Substitutions in a minibinder against an MPN domain-containing protein

The target is an MPN domain-containing protein from Spirurina.

Target sequence: MASTLTVKVHPVVYLTIVDAFERRSNKPGANDKALGTLLGFYEKNAIQVTNCYAIPFSEQKEDTPELDDGFNQSMLQIMKRATPSEQPVGWFYTNADLSAHCLPYHDYYNRLIIESSAKKDPPPVILLTVDTTFSSPDEKYRMPVRAYIR

Starting binder: MKTLYERLKGEKLPEGWAYAEVMTRFEVNDGNGFRTVTLPTELPDDDDDDDDDEDLALGRAFFELIRDRLRRRRR

Backbone model:
Amino acid sequence: MASTLTVKVHPVVYLTIVDAFERRSNKPGANDKALGTLLGFYEKNAIQVTNCYAIPFSEQKEDTPELDDGFNQSMLQIMKRATPSEQPVGWFYTNADLSAHCLPYHDYYNRLIIESSAKKDPPPVILLTVDTTFSSPDEKYRMPVRAYIR
Amino acid sequence: MKTLYERLKGEKLPEGWAYAEVMTRFEVNDGNGFRTVTLPTELPDDDDDDDDDEDLALGRAFFELIRDRLRRRRR
């Protein structure tokens, strides 16, 4: 990547991620995290993230995560009808840092987004991580979010 | 002072990954119409020299709201 990519996140995205995290399962053996699809649109040197939704997923094994593609495809169809200007641009994960599970999830979103693109150059697929552990507790005016591309 | 993004660019990441810069984008109605406010993920403390900046005040309030919600639920 030769130029800096800026990810412009709208407030509703943060609010939706927080709500998804609050509603996560606490069952033994279930993941203590939320994961979902980011929606928005691409600009010249930026991505606007205008909406998102959580999807069901499972992390039974460290290297074999499963996400509910049927649910995701149904939601994308609904959201396309509701807000045609929004398209999938990436995904979110309530985890402090990159984990082994991130690569398989990111590969899924690469296939999803690249296959839906008509452009010659594939669009960048972003991962937003939200740190729910507060590993940096002294920064009260800091959003606990990082963005990654691959 | 470096932004959070500028500080993170020096951190080592697993092969193939790179950081991207994150900004928060608000649409503000100031009574005369809408305008866009785009703020970085780390904002300066509310010192005396920027107490009148309405955009920073908005960002600080929102960031505190999100952090408070997450803190209550991180058990």

Every structure and outcome here is computed from predicted complexes, and none is measured.

The starting binder is our reference. The first candidate changes its loop residues Ala18 to Thr and Thr41 to Ile, strand residue Arg25 to Asn, and helix residue Glu64 to Arg. The first three hydrogen-bond through their backbones to the target's Ile149, Met143 and Val9, respectively, while Glu64 touches its Tyr141. The set is predicted to be harmless. Those bonds all survive, probably because they need no particular side chain. We keep the reference, as we do unless a candidate beats it.

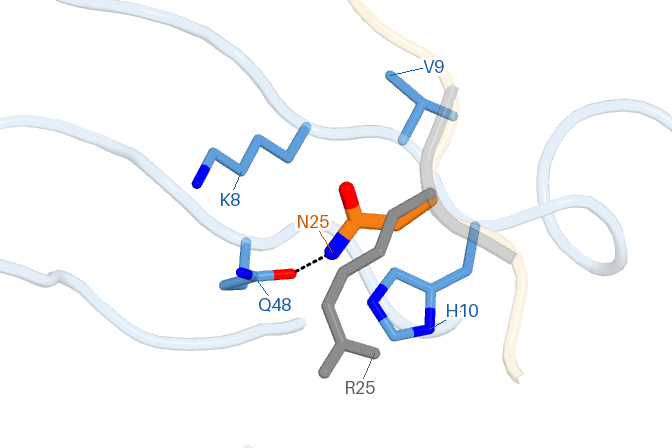
Arg25 to Asn near Lys8, Val9, His10 and Gln48, with the old side chain gray, the new one orange and target residues blue. Only one of the repeated predictions is pictured each time, with dashes for its possible hydrogen bonds; only those that persist from model to model count as bonds in the text.

Next come Arg7 to Gly, Ala20 to Tyr, Asp46 to Tyr and Arg60 to Leu. Arg7 has no steady partner, loop residue Ala20 rests against target Leu5 and Ala147, and the other two touch target Tyr141. Predicted affinity decreases sharply. Tyr20 reaches more residues, but binder Glu21 loses a backbone bond to target Leu5, suggesting crowding. Glycine may also loosen the first helix.

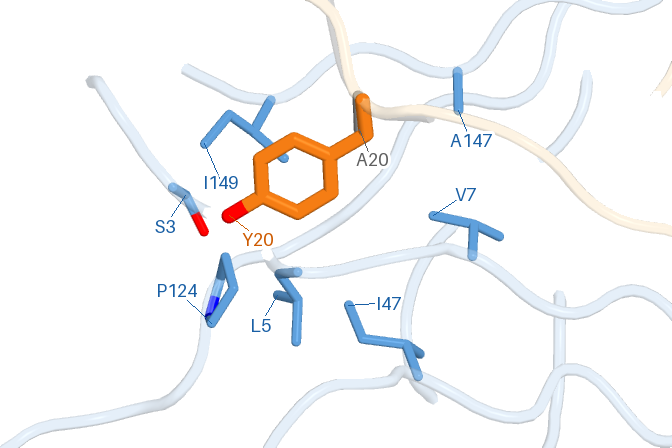
Ala20 to Tyr near target Leu5, Val7, Ala147 and Ile149.

Now try Glu11 to Leu, Ala18 to Leu, Glu21 to Lys and Arg74 to Leu. Glu11 forms a salt bridge with target Arg146, Ala18 and Glu21 make backbone bonds, and Arg74 only grazes the target. The score is essentially level. The bridge goes, but the backbone bonds remain, and Leu18 and Leu74 add contacts that may compensate.

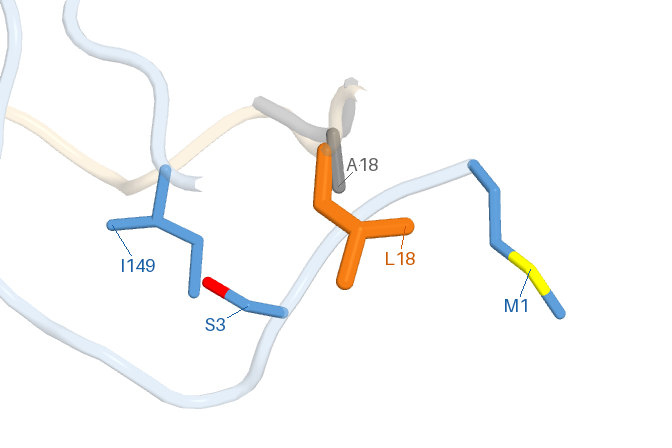
Ala18 to Leu near target Met1, Ser3 and Ile149.

Consider Pro14 to Ser, Phe62 to Ile and Phe63 to Arg. Pro14 touches target Leu98. In the binder's second helix, Phe62 covers target Pro11, Tyr14, Leu15 and Met143, and Phe63 lies along residues 141 to 143. This candidate is inferior by the score. Arg63 stays in contact, but Ser14 and Ile62 largely withdraw, so lost hydrophobic packing is a plausible cause.

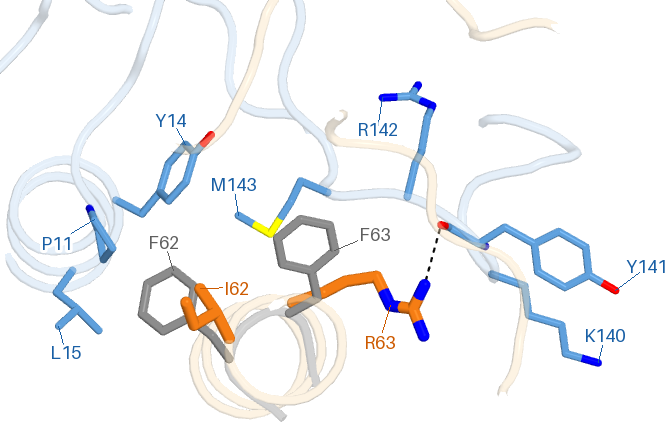
Phe62 to Ile and Phe63 to Arg near target Pro11, Tyr14, Tyr141 and Met143.

We also test Phe62 to Trp, with Phe26 to Gln and Arg67 to Leu. Phe26 touches target Pro11, and Arg67, in the second helix, bonds to the backbone of target Arg142. The combination is predicted to be harmful. Trp62 misses Tyr14 and Met143, perhaps fitting poorly despite its size, and leucine's side chain cannot hydrogen-bond.

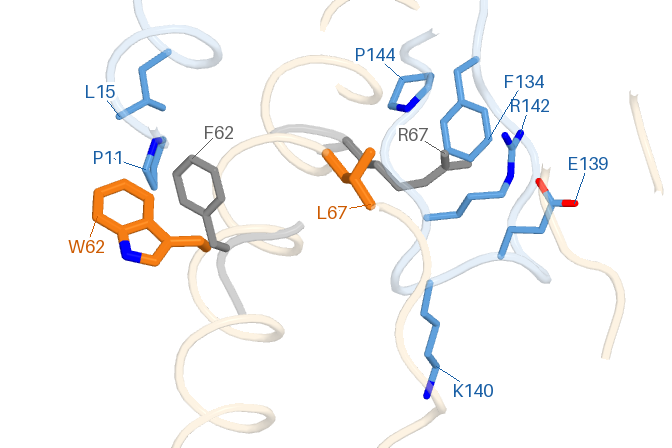
Arg67 to Leu and Phe62 to Trp near target Pro11, Leu15, Phe134 and Arg142.

The next candidate has Glu42 to Tyr, Asp45 to Pro and Arg71 to Gln. Loop residue Glu42 sits near the like-charged target Glu139, Asp45 brushes Tyr141, and Arg71 touches Phe134. These are predicted to be tolerated. Tyr42 removes the repulsion and bonds to target Arg142, but hydrogen bonds lost elsewhere may cancel that.

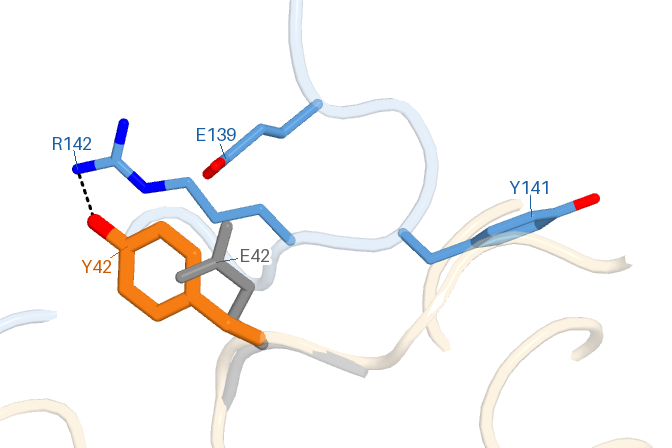
Glu42 to Tyr near target Glu139, Tyr141 and Arg142.

Take Tyr5 to Trp, Leu43 to Phe and Phe63 to Gln. Tyr5 is peripheral, while Leu43's backbone and Phe63's ring both meet target Tyr141. Predicted affinity decreases. Gln63 gains backbone partners, but both it and binder Asp46 lose Tyr141. As with arginine, hydrogen bonds may be a poor exchange for the ring.

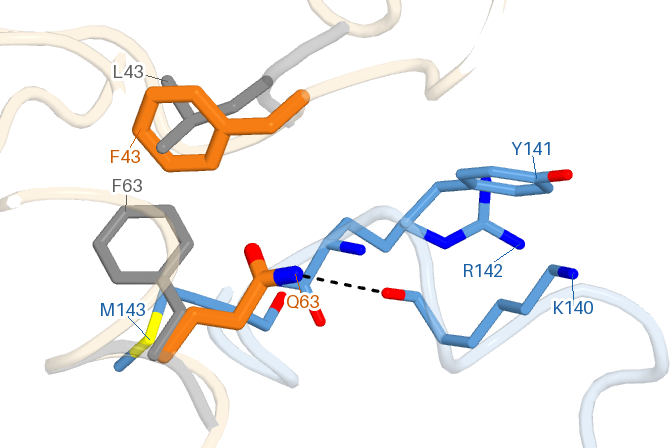
Phe63 to Gln and Leu43 to Phe near target Tyr141, Arg142 and Met143.

Now we combine Trp17 to His, Arg25 to Lys, Arg60 to Leu and Arg69 to Gln. Loop residue Trp17 nestles among target Leu98, Cys102, His106, Leu127, Tyr148 and Arg150. Arg25 and Arg60 meet target Gln48 and Tyr141, and Arg69 pairs with target Glu22. The result is far inferior by the score. His17 retains only Leu98 and Arg150, probably too small for the pocket, and the Glu22 salt bridge also disappears.

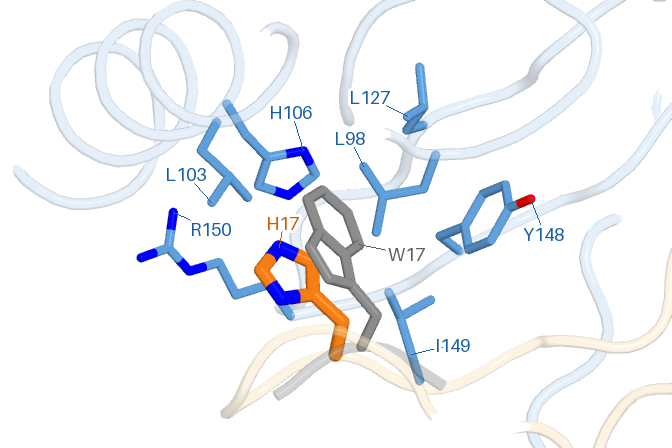
Trp17 to His near target Leu98, His106, Leu127, Tyr148 and Arg150.

Another candidate carries Trp17 to Ala, Tyr19 to Glu, Val22 to Tyr and Thr41 to Val. Besides Trp17's pocket, this involves Tyr19's contacts with target Arg146 and Tyr148, Val22's with Ala147, and Thr41's with Met143. It is predicted to be severely damaging. The model cannot place the binder reliably, so we can only suspect the loss of two aromatic anchors.

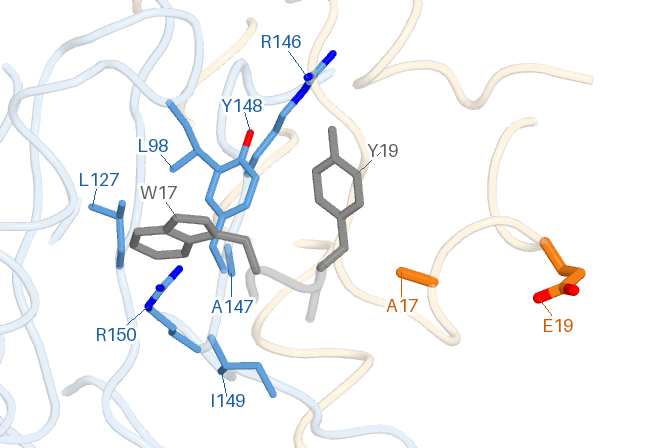
Trp17 to Ala and Tyr19 to Glu, overlaid on the reference pose near target Leu98, Arg146 and Tyr148.

Then come Met23 to Phe, Asp46 to His and Arg60 to His. Strand residue Met23 pairs with the backbone of target Val7 and Val9, and the others touch Tyr141. Predicted affinity holds about steady. Phe23 preserves the pairing, and His46 lets go of Tyr141, suggesting that contact is dispensable.

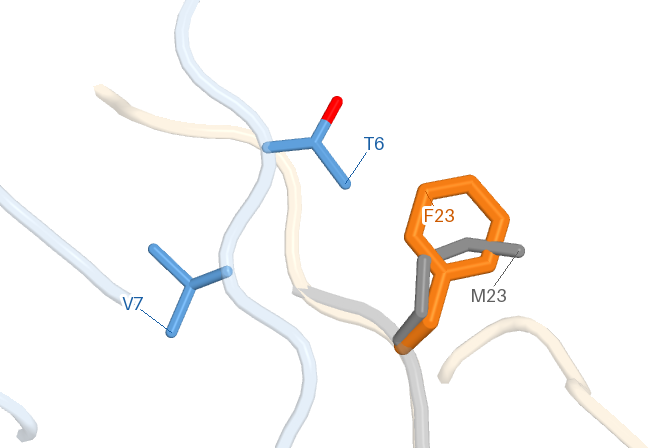
Met23 to Phe near target Thr6 and Val7.

Consider Arg7 to Glu, Glu15 to His, Val22 to Phe and Pro44 to Arg. Glu15 makes a backbone bond with target Arg150, strand residue Val22 touches Ala147, and the others have little contact. This is predicted to be harmful. Phe22 reaches target Val7, Val145 and Arg146, while binder Glu11 loses its salt bridge. The ring may shift its neighbours.

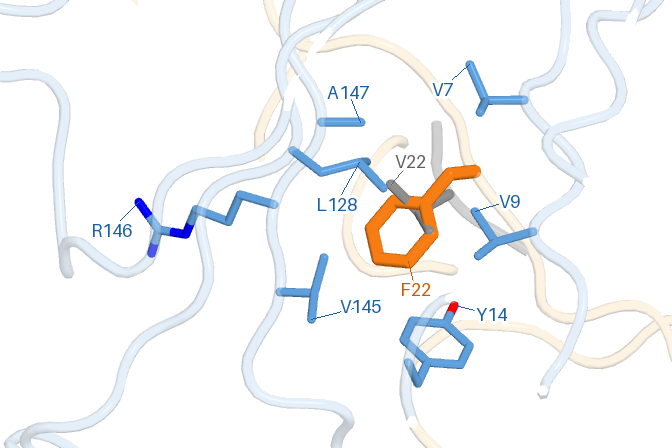
Val22 to Phe near target Val7, Val145, Arg146 and Ala147.

We next try Arg25 to Gln, Thr41 to Val, Arg60 to Trp and Phe63 to Tyr. Arg25 meets target His10 and Gln48, Thr41 meets Met143, and the other two meet Tyr141. The score hardly moves. Gln25 adds a bond to His10 and Val41 reaches target Val145, though binder residues 46 and 63 lose Tyr141, possibly offsetting this.

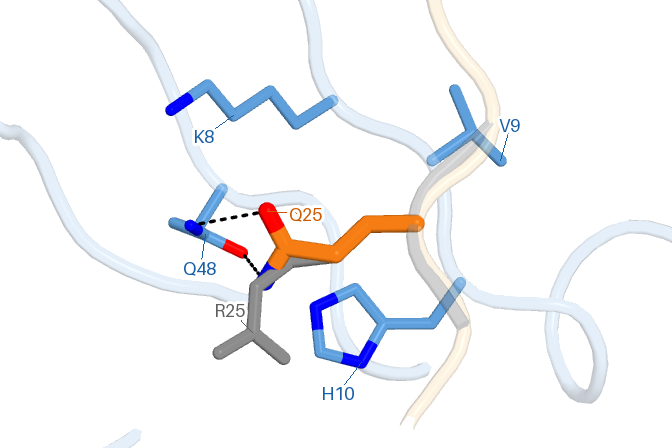
Arg25 to Gln near target Lys8, Val9, His10 and Gln48.

Phe63 to Tyr returns with Ala18 to Thr and Thr24 to Val. Phe63 lies against target residues 141 to 143, Ala18 pairs with Ile149, and strand residue Thr24 hydrogen-bonds to Tyr14. The trio is predicted to be tolerated. Tyr63 keeps the ring's contacts, and Val24 still touches Tyr14, where shape may matter more than the hydroxyl.

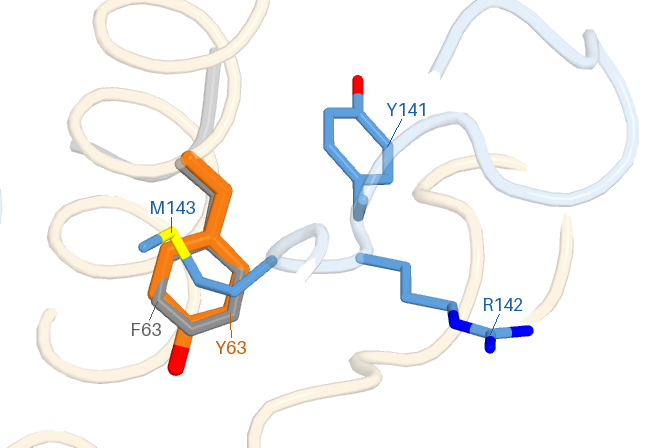
Phe63 to Tyr near target Tyr141, Arg142 and Met143.

Now take Ala20 to Val, Arg25 to Pro and Glu64 to Ala, which start against target Leu5, Val9 and Tyr141, respectively. Predicted affinity is about unchanged. Proline forfeits the backbone bond to Val9, but Val20 extends to target Val7, Tyr148 and Ile149, perhaps making up the difference.

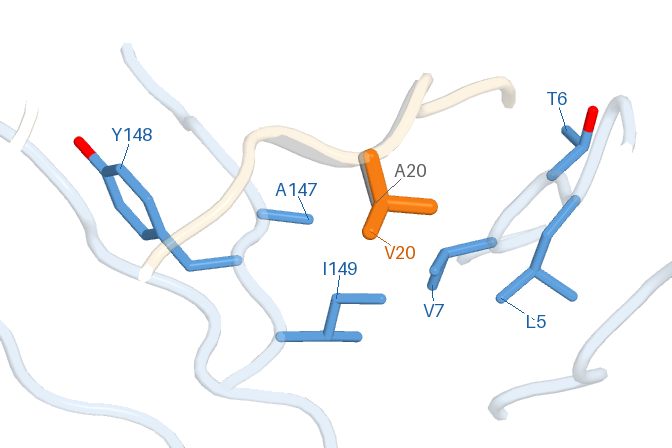
Ala20 to Val near target Leu5, Val7, Ala147 and Ile149.

Next we have Gly16 to Ser, Phe26 to Pro, Arg60 to Tyr and Phe62 to Leu. Gly16 skims target Ile149 and Arg150, both phenylalanines contact Pro11, and Arg60 touches Tyr141. Predicted affinity decreases greatly, and no reliable placement emerges. Removing both rings from the Pro11 patch is one possible cause, and proline may distort the strand.

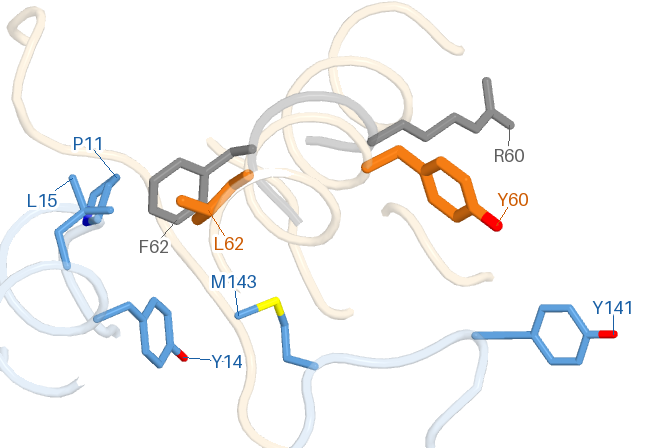
Phe62 to Leu and Arg60 to Tyr near target Pro11, Tyr14, Leu15 and Tyr141.

Arg25 to Gln and Thr41 to Val reappear with Lys9 to Gln and Gly31 to Ser. The first two sit by target His10 and Met143, and the others have no steady partner. This set is predicted to be helpful, and all four enter the new reference. Gln25 again bonds to His10 and Val41 reaches Val145, now with the Tyr141 contacts intact. That may explain the gain, though no substitution is isolated.

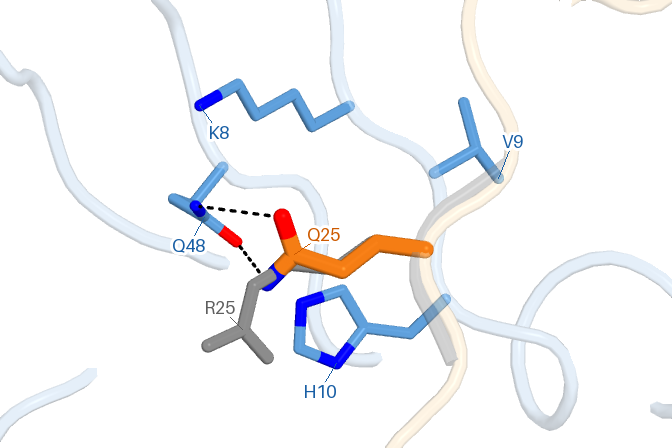
Arg25 to Gln near target Lys8, Val9, His10 and Gln48.

On that reference we make Glu27 to His, Phe63 to Tyr and Arg67 to Gln. Glu27 grazes target His10, Phe63 covers residues 141 to 143, and Arg67 touches Phe134 and bonds to the backbone of Glu139 and Arg142. The candidate is superior by the score and becomes the reference. Gln67 keeps those partners and adds a backbone bond to target Lys140. A neutral amide may suit this loop with its basic residues, although the credit is shared.

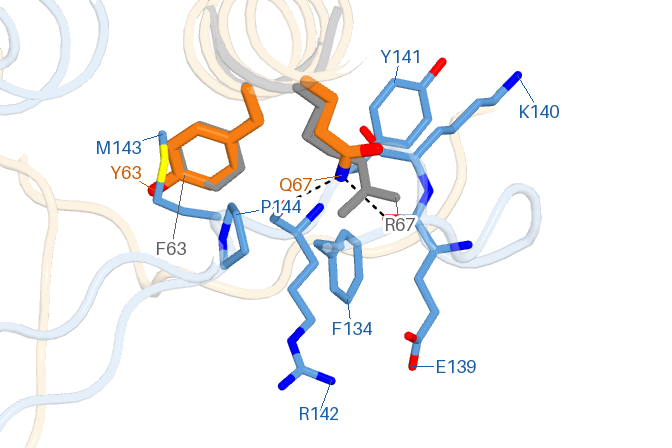
Arg67 to Gln and Phe63 to Tyr near target Phe134, Glu139, Lys140 and Arg142.

Now try Ala18 to Ser, Thr38 to Ile and Asp49 to Val. Only Ala18 has a steady partner, target Ile149. They are predicted to be harmless, and the reference stays. Ser18 keeps the backbone bond, and Ile38's new contact with target Lys8 brings no evident benefit.

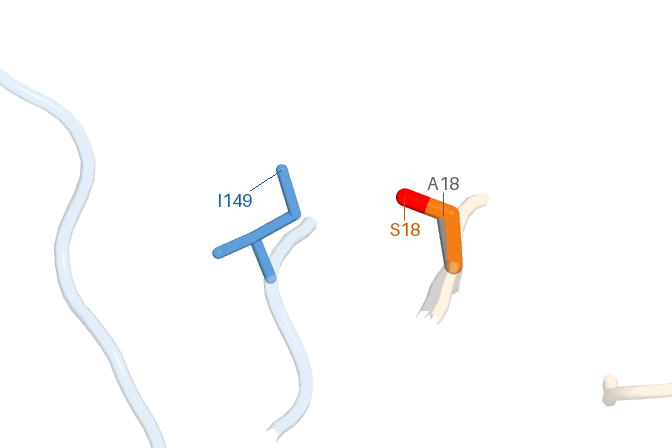
Ala18 to Ser beside target Ile149.

Consider Ala20 to Trp, Gln25 to Trp and Ile66 to Val. Ala20 touches target Leu5 and Ala147, Gln25 bonds to His10 and Gln48, and helix residue Ile66 covers Tyr14, Leu15, Val18 and Met143. The changes are predicted to be damaging. Trp20 reaches widely, but Trp25 loses both side-chain bonds and Val66 retains only Met143, losses that likely outweigh the added contact.

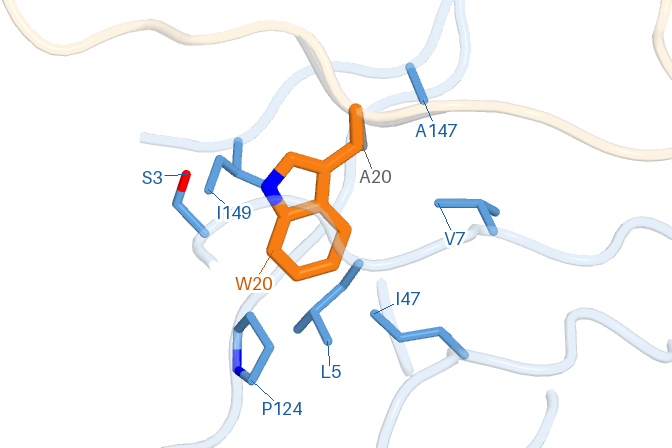
Ala20 to Trp near target Leu5, Val7, Ile47 and Ile149.

The best design is therefore the standing reference, carrying Gln9, Gln25, His27, Ser31, Val41, Tyr63 and Gln67.

Final binder: MKTLYERLQGEKLPEGWAYAEVMTQFHVNDSNGFRTVTLPVELPDDDDDDDDDEDLALGRAFYELIQDRLRRRRR

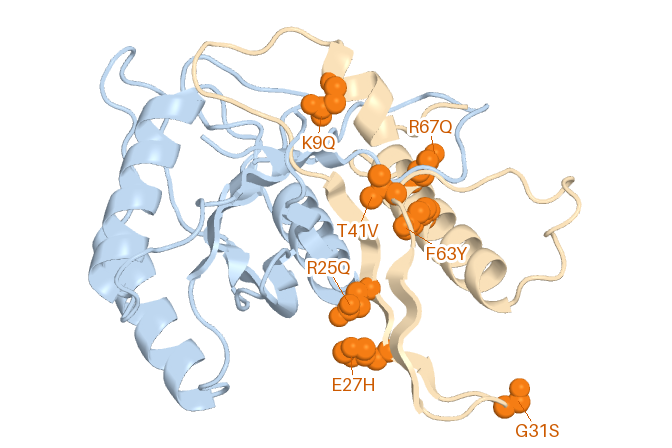
The final complex, with the target pale blue, the binder pale orange and substituted side chains as orange spheres.

What does this target want? As far as grouped substitutions can tell us, the predictions favor a binder whose residues 18 to 25 pair through the backbone with target residues 5 to 9, 147 and 149. They favor Trp17 in the pocket around target Leu98 and Tyr148, Tyr19 beside Arg146, and Phe26, Phe62 and Ile66 over the hydrophobic patch at Pro11, Tyr14 and Leu15. Along target residues 139 to 145, they favor valine at binder position 41, phenylalanine or tyrosine at 63, and glutamine at 67. Glutamine also suits position 25, facing target His10 and Gln48.

The predictions argue against shrinking Trp17 or Ile66, replacing Phe62, giving up the ring at 63, or putting aromatic bulk at binder positions 20 and 22, where extra contacts come with no predicted gain.